# Side-chain chemistry in a minibinder for Psb27

A largely helical surface that mixes small polar side chains with tyrosines, leucines and charged groups poses a chemical problem: a binder has to cover its nonpolar parts without leaving polar atoms cut off from both water and hydrogen-bond partners. The target here, the photosystem II lipoprotein Psb27 from Synechocystis sp., presents such a site.

Target sequence: CDSGTGLTGNYSQDTLTVIATLREAIDLPQDAPNRQEVQDTARGQINDYISRYRRKGDAGGLKSFTTMQTALNSLAGYYTSYGARPIPEKLKKRLQLEFTQAERSIERGV

Starting 90-residue minibinder: SEAKKLIKKLKKEFEKFLKAMVKNGGKMSKESKKAEKKIKKLAKKIKKIAKDDEDLQIPAVVALGLTKWVKDWPEDAKRLQFVDYKGYFH

A model of the two together, with the target as the first chain:
């Protein structure tokens, strides 16, 4: 099993888990003492999630996965460029919309 | 504005990069290397114009991050061609 990320191998469960974790990560206050640790954990989880599911046949074709990939790649790109800086409001709003979209896609089986 | 024009060019170059990666079986080619170089150049220009405007920097940051991910995970290039980037390149 894959330790350190909390992912189980169940696509729907893991997608919702990642969304919940990342919602917490992007809402951290600017002065949060654990900001870097949370962002590093999120980056690792993003990498594990994408690696795990891009190769699973049905999951790789799902709308929910495509939505997650765009959101996760954008967040990872931001972290790579700016490290521990707070997420800009415009990026945060887009991520929240995409997370909601993915959740709804999961509920619909897509 | 000049930033908006550069952002539009950045989107075009990222799309070229993806297409080149898909065309060459996920391997870097002269085409994808040229596109990557232009992406980096455009991102640098946008960041310079934006200075402290983080909202204007988002397209540059996202394009750089996505380019790196496609290099690390080239099989994702095909799926990324169908993703709606509207919210990241406007």
């Amino acid at each position: 099993c894959d330790s350190g990320t909390g992912l189980t191998g169940n696509y729907s469960q893991d997608t919702l888990t990642v969304i919940a974790t990342l919602r917490e990560a992007i809402d951290l206050p600017q002065d949060a003492p654990n900001r870097q640790e949370v962002q590093d954990t999120a980056r690792g989880q993003i990498n594990d999630y994408i690696s795990r599911y891009r190769r699973k046949g049905d999951a790789g074709g799902l709308k929910s996965f495509t939505t997650m990939q765009t959101a996760l790649n954008s967040l990872a790109g931001y972290y790579t460029s700016y490290g521990a800086r707070p997420i800009p409001e415009k990026l945060k709003k887009r991520l929240q919309l995409e997370f909601t979209q993915a959740e709804r896609s999961i509920e619909r089986g897509v | 504005s000049e930033a908006k024009k550069l952002i539009k060019k950045l989107k075009k170059e990222f799309e070229k990069f993806l297409k080149a990666m898909v065309k060459n079986g996920g391997k870097m080619s002269k085409e994808s290397k040229k596109a990557e170089k232009k992406i980096k150049k455009l991102a640098k220009k946008i960041k310079k114009i934006a200075k402290d405007d983080e909202d204007l920097q988002i397209p540059a940051v996202v394009a750089l991050g996505l380019t790196k991910w496609v290099k690390d995970w080239p099989e994702d290039a095909k799926r990324l061609q169908f993703v709606d980037y509207k919210g990241y390149f406007h």

All structures and binding outcomes here come from computation, and none is measured. Each candidate makes one or more substitutions in the binder and is compared with the best design so far, initially the starting sequence.

## Candidate 1: D76->Y

Q: What does D76->Y, in the binder's fourth helix, do?

A: Computed binding stays about the same. An aromatic ring replaces a negative charge, but neither version settles reliably on the target, so there are no contacts to compare.

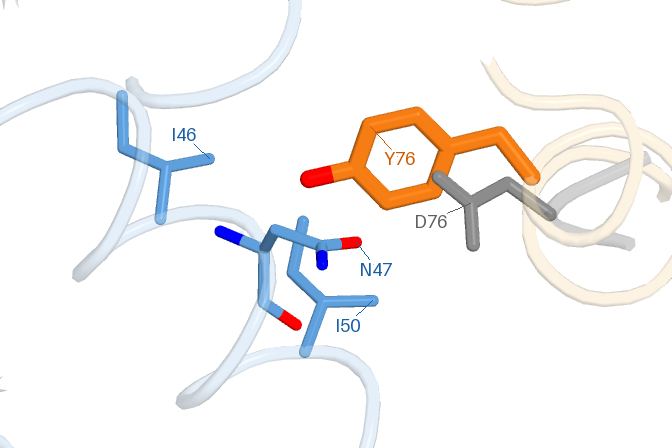
D76->Y near target I46, N47 and I50, with the old binder overlaid on the new pose, the old side chain gray, the new one orange and target residues blue. The close-ups each come from a single predicted structure, whose polar contacts are dashed; the description keeps to bonds found in a majority of the models.

## Candidate 2: I58->T/W69->N/G87->S

Q: How do I58->T/W69->N/G87->S fare together?

A: The predicted effect is negative. Two hydrophobic residues in helix 3 turn polar, and a glycine in helix 5 gains a side chain. With the binder's placement uncertain, contacts cannot identify the cause.

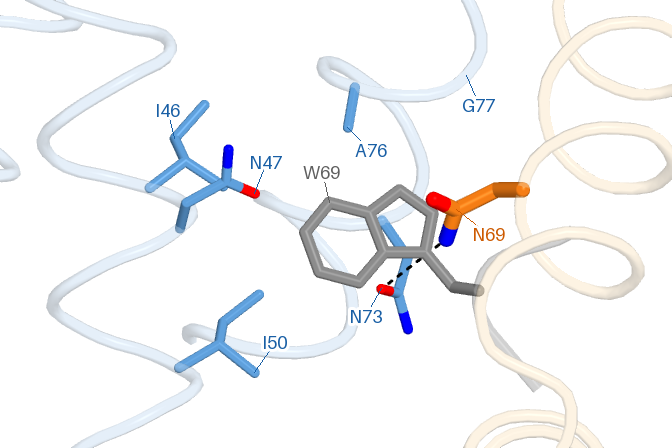
W69->N with target I46, N47, I50, N73, A76 and G77.

## Candidate 3: V61->I/W69->P/W73->D

Q: What follows from V61->I/W69->P/W73->D?

A: The set is predicted to be harmless. Proline usually strains a helix, and here it enters helix 3 while the following loop loses a tryptophan. Neither complex is reliably modelled, so there may be little to disrupt.

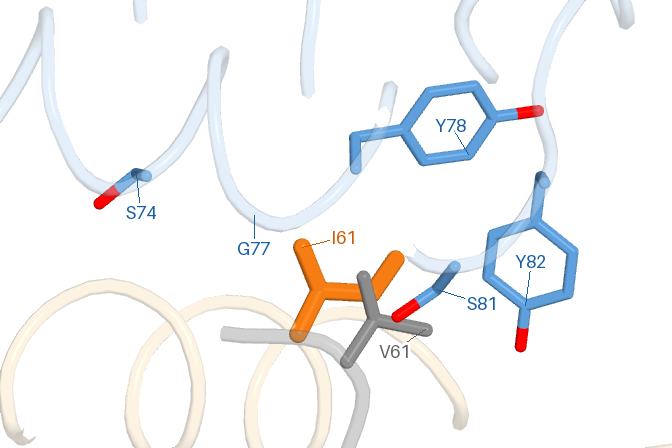
V61->I with target S74, G77, Y78, S81 and Y82.

## Candidate 4: R79->H

Q: Does R79->H in helix 4 make a difference?

A: The predicted effect is neutral. A long cation becomes a shorter, mostly uncharged ring, and the docking remains too uncertain to interpret.

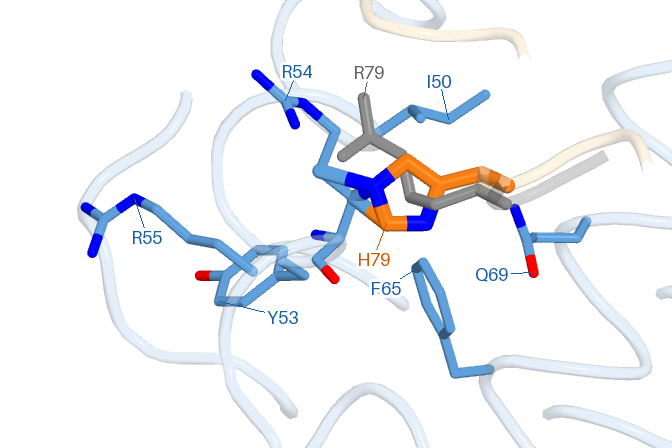
R79->H near target Y53, R54, F65 and Q69, with the old binder overlaid on the new pose.

## Candidate 5: W73->T

Q: What happens with W73->T in the loop after helix 3?

A: Computed binding hardly moves. Threonine offers much less surface than tryptophan, but neither has a dependable target partner in these models.

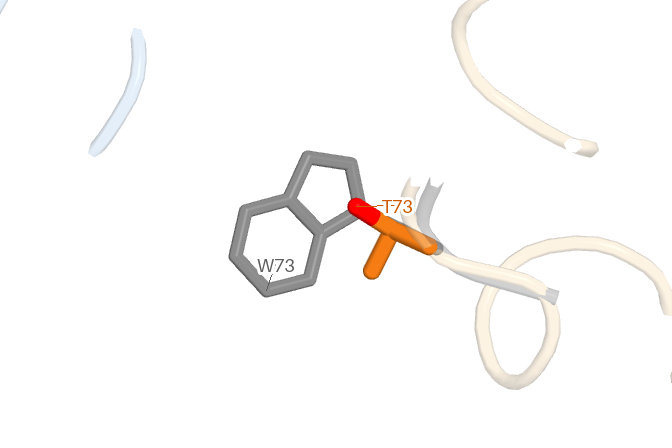
W73->T, with the old binder overlaid on the new pose and no target residue close enough to draw.

## Candidate 6: V61->H

Q: How does V61->H, a polar ring in helix 3, compare?

A: It is predicted to be harmless, though of no benefit. The binder still lacks a well-defined position on the target.

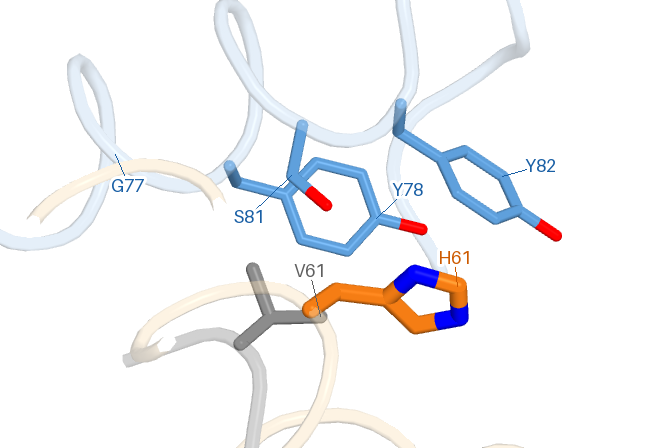
V61->H with target G77, Y78, S81 and Y82.

## Candidate 7: V61->T

Q: What about V61->T, which swaps a methyl for a hydroxyl?

A: Computed binding goes down. No trustworthy contacts explain this, and polarity alone seems insufficient because histidine is tolerated here. The starting sequence remains the best design so far.

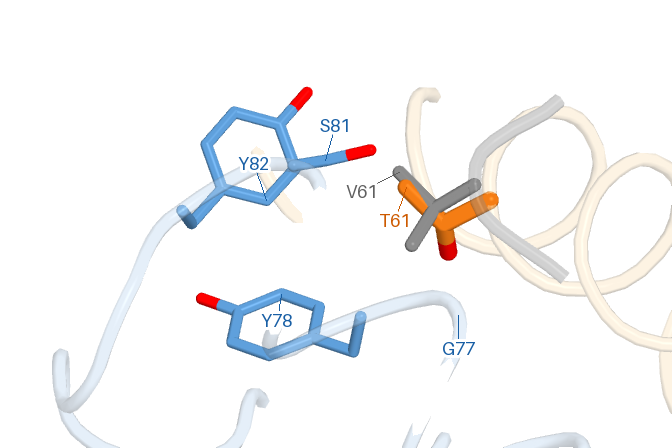
V61->T with target G77, Y78, S81 and Y82.

## Candidate 8: W69->G

Q: What does removing a helix 3 side chain with W69->G do?

A: Computed binding goes up, and W69->G is carried forward. The binder now docks credibly, with its G69 just grazing target Q69 and N73. Since glycine offers so little contact, the likely benefit is clearance for the helix to approach. Asparagine and proline bring no gain here, perhaps because they still occupy space, though both come with other substitutions.

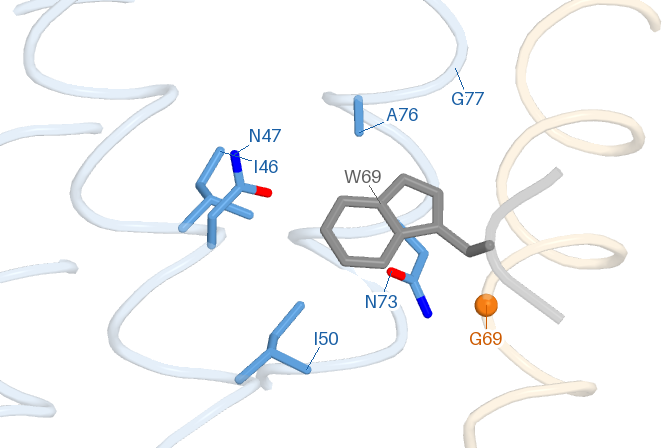
W69->G with target I46, N47, I50, N73, A76 and G77.

## Candidate 9: D76->Y

Q: How does D76->Y fare with binder G69 in place?

A: The predicted effect is strongly positive, making this the best design so far. Binder D76 has no consistent partner, whereas Y76 lies against target Q69 and T70 and hydrogen-bonds to T70, including its backbone, and to N73.

Elsewhere, binder K47 meets target Y82, binder L80 meets target T70, and binder D84 gains a backbone hydrogen bond with target R94, while binder V61 leaves target S81. The contrast with candidate 1 suggests that the ring helps only once the binder can seat itself.

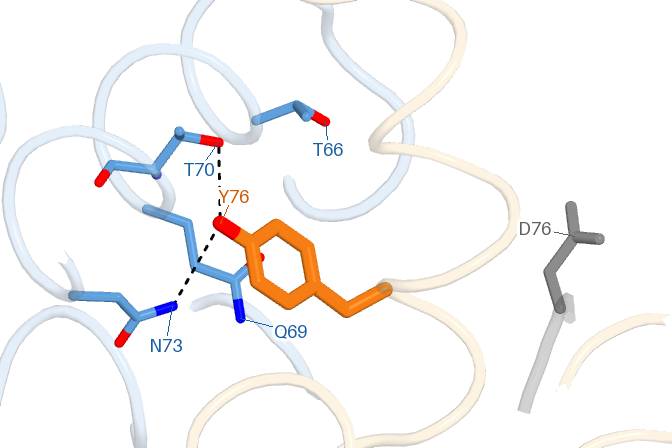
D76->Y near target T66, Q69, T70 and N73, with the old binder overlaid on the new pose.

## Candidate 10: Q57->Y

Q: What is the effect of Q57->Y in helix 3?

A: Computed binding goes down slightly. Glutamine touches target Y82, and tyrosine also reaches target Y78 and P88, while binder D52 and E54 gain polar contacts. However, binder K47 loses its packing with target Y82, and binder D84 its bonds to target R94. The gains may not quite repay those losses.

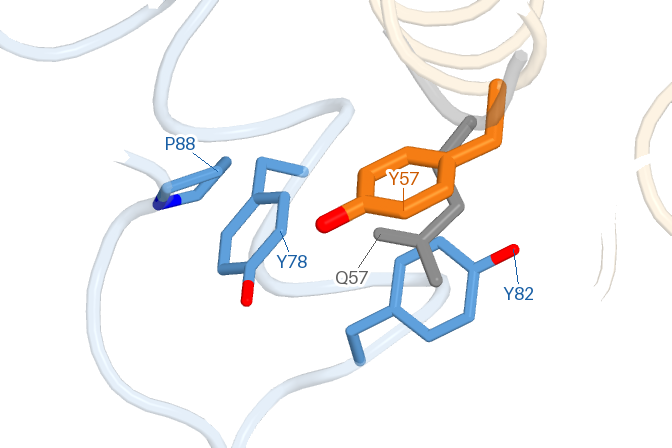
Q57->Y with target Y78, Y82 and P88.

## Candidate 11: R79->V

Q: How does the design respond to R79->V in helix 4?

A: The substitution is predicted to be very harmful. Valine still touches target T66 but cannot make arginine's hydrogen bond to the target G60 backbone. Binder Y76 loses its bond to target N73, and binder Y88 parts from target T70 and E98. Despite a new salt bridge from binder E75 to target K56, the interface appears to miss arginine's long polar reach.

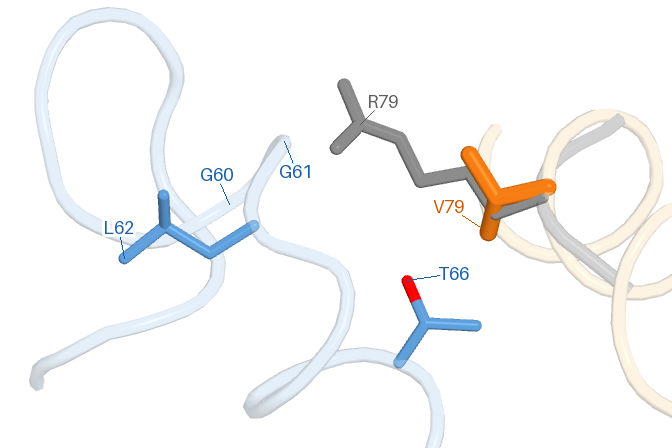
R79->V with target G60, G61, L62 and T66.

## Candidate 12: V61->K/L66->V/R79->L

Q: What results from V61->K/L66->V/R79->L, spanning helices 3 and 4?

A: Computed binding goes down sharply, and reliable docking is lost. Beforehand, binder V61 sits against target G77, Y78 and Y82, binder L66 against target T70, and binder R79 reaches target G60 and T66. Adding charge, shortening a hydrophobic side chain or removing a hydrogen-bond donor could each contribute.

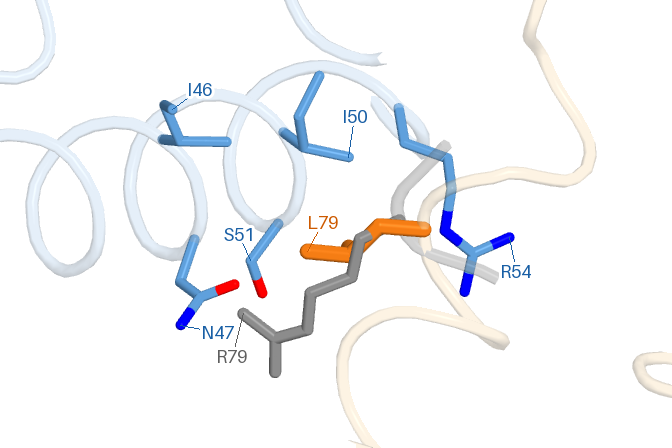
R79->L near target I46, N47, I50, S51 and R54, with the old binder overlaid on the new pose.

## Candidate 13: D84->E

Q: Does lengthening an acidic loop residue with D84->E matter?

A: The predicted effect is neutral, and aspartate stays. Glutamate keeps the backbone hydrogen bond with target R94 but loses the salt bridge. That bridge may be dispensable, or new packing against target T66 and T67 may offset its loss.

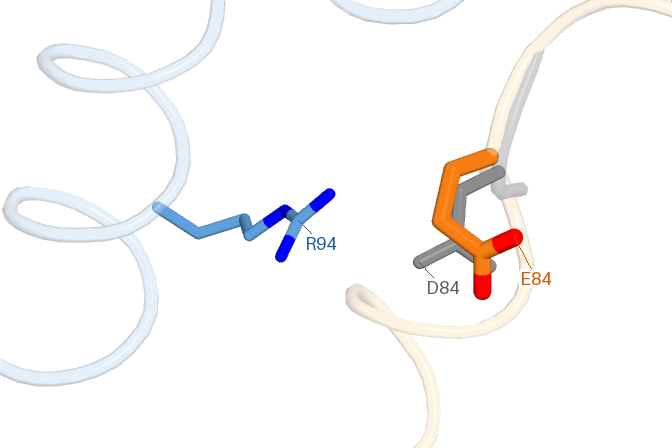
D84->E with target R94.

## Candidate 14: I58->V/G65->A/W73->D

Q: How does I58->V/G65->A/W73->D, in helix 3 and the next loop, turn out?

A: The combination is predicted to be harmful. Binder V58 keeps isoleucine's contacts with target P88 and L91 but loses K90. Binder A65 brushes target N73 and G77, as glycine does, and also S74. Binder D73 hydrogen-bonds to target Q69, giving up tryptophan's packing against target R54, F65 and Q69. Losing that broad ring is a plausible cause, but it is not isolated, and contacts with target S81 and Y82 also disappear.

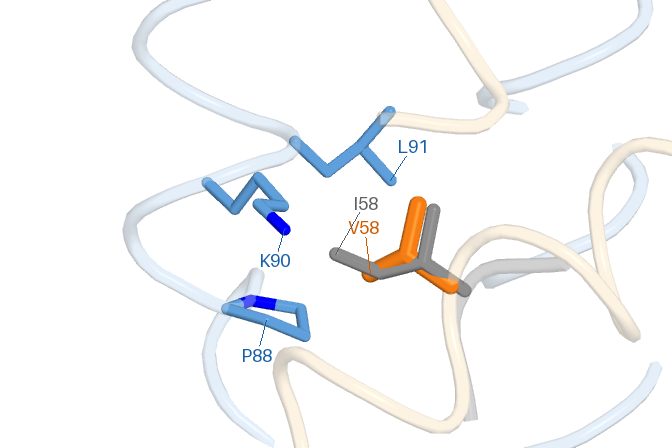
I58->V with target P88, K90 and L91.

## Candidate 15: Y76->F

Q: What happens when Y76->F removes the hydroxyl?

A: Computed binding is about level, and the best design so far is unchanged. Phenylalanine still rests on target Q69 and T70 without tyrosine's hydrogen bonds to target T70 and N73. Those bonds probably add little, perhaps because they merely replace bonds to water.

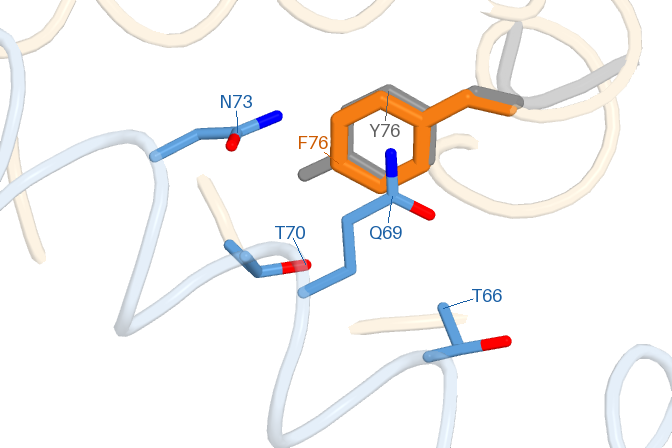
Y76->F with target T66, Q69, T70 and N73.

## Candidate 16: Q57->V

Q: What does Q57->V do in helix 3?

A: The predicted effect is strongly negative. Glutamine lies against target Y82, whereas with valine the whole binder's placement becomes uncertain. Valine is shorter than glutamine or tyrosine and branches next to the backbone, so poor reach or helix strain may explain why it fares much worse than either.

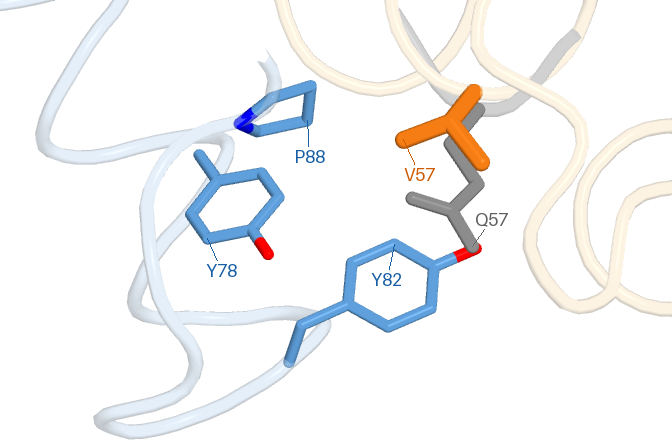
Q57->V with target Y78, Y82 and P88.

## Candidate 17: Y76->H

Q: How does the smaller ring of Y76->H compare?

A: It is predicted to be harmless, but is not adopted. Histidine retains packing with target Q69 and T70 and hydrogen bonds to target T70 and N73, losing the one to the backbone. Tyrosine, phenylalanine and histidine behave alike, which points to their shared flat ring as the useful feature.

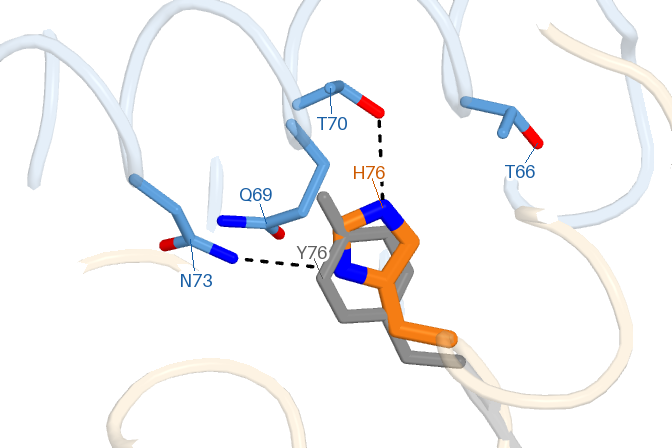
Y76->H with target T66, Q69, T70 and N73.

## Candidate 18: I58->V/D72->E/Y76->F

Q: What is the combined effect of I58->V/D72->E/Y76->F?

A: Computed binding goes up slightly, and all three are carried forward. Binder V58 keeps target P88 and L91 but loses K90. Binder E72, ending helix 3, only skims target R54, as aspartate does. Binder F76 preserves the ring packing without the hydrogen bonds. These contacts do not explain the gain, and no single substitution can take the credit.

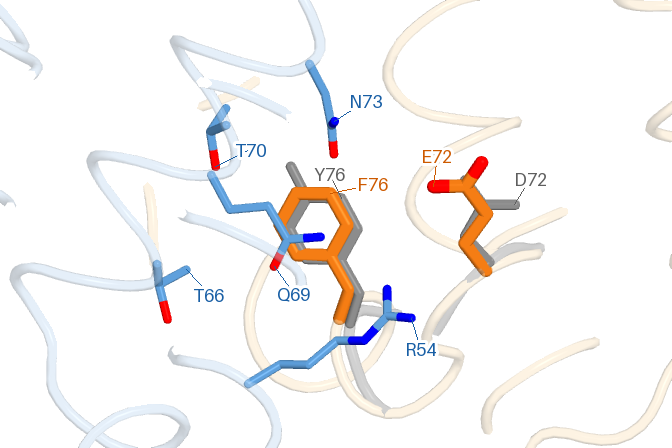
Y76->F and D72->E with target R54, T66, Q69, T70 and N73.

## Candidate 19: T67->V

Q: What comes of T67->V, a similarly shaped replacement in helix 3?

A: Computed binding goes down steeply, although neither residue consistently touches the target. Binder K47, D55 and Y88 lose packing with target Y82, K90 and A71, respectively, while binder V61 and G65 gain contacts with target S81 and N73. An indirect shift in the binder's shape or seating may be responsible.

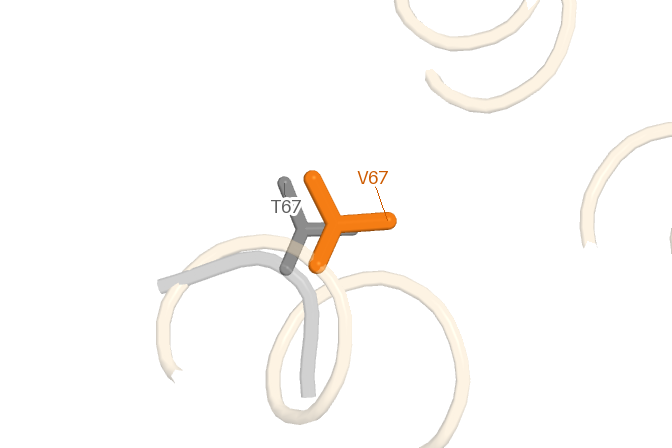
T67->V, with no target residue close enough to draw.

## The resulting design

Candidate 18 is the best overall, carrying I58->V/W69->G/D72->E/D76->F relative to the start. Its computed binding is far better than the starting design's, and its interface is confidently predicted.

Final sequence: SEAKKLIKKLKKEFEKFLKAMVKNGGKMSKESKKAEKKIKKLAKKIKKIAKDDEDLQVPAVVALGLTKGVKEWPEFAKRLQFVDYKGYFH

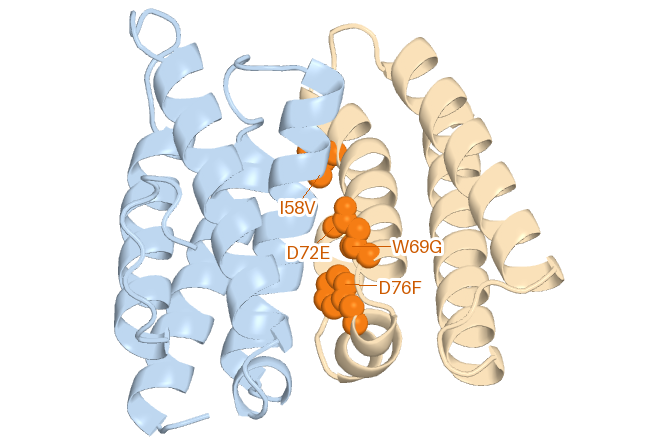
The whole final complex, with the target pale blue, the binder pale orange and side chains that differ from the start as orange spheres.

## What Psb27 wants from a binder

The predictions favor glycine at binder position 69, close to target Q69 and N73, together with an aromatic ring at binder position 76 over target Q69 and T70. Hydrogen bonding by that ring appears optional. They also favor binder R79 beside target T66 and binder Q57 against target Y82.

The rest of the modelled interface relies largely on nonpolar and aromatic side chains. Binder V58 covers target P88 and L91, binder V61 meets target G77, Y78 and Y82, and binder L66 and L80 share target T70. Binder W73 lies against target R54 and F65, while binder Y88 spans a target patch including A71, L91 and E98. Polar links join binder K47 to target S81 and binder D84 to target R94. Most of these contributions are not tested singly in a well-docked design.

The predictions argue against tryptophan at binder position 69, aspartate at 76, and valine at 57, 67 or 79. They favor keeping binder T67 even though it has no steady partner on the target.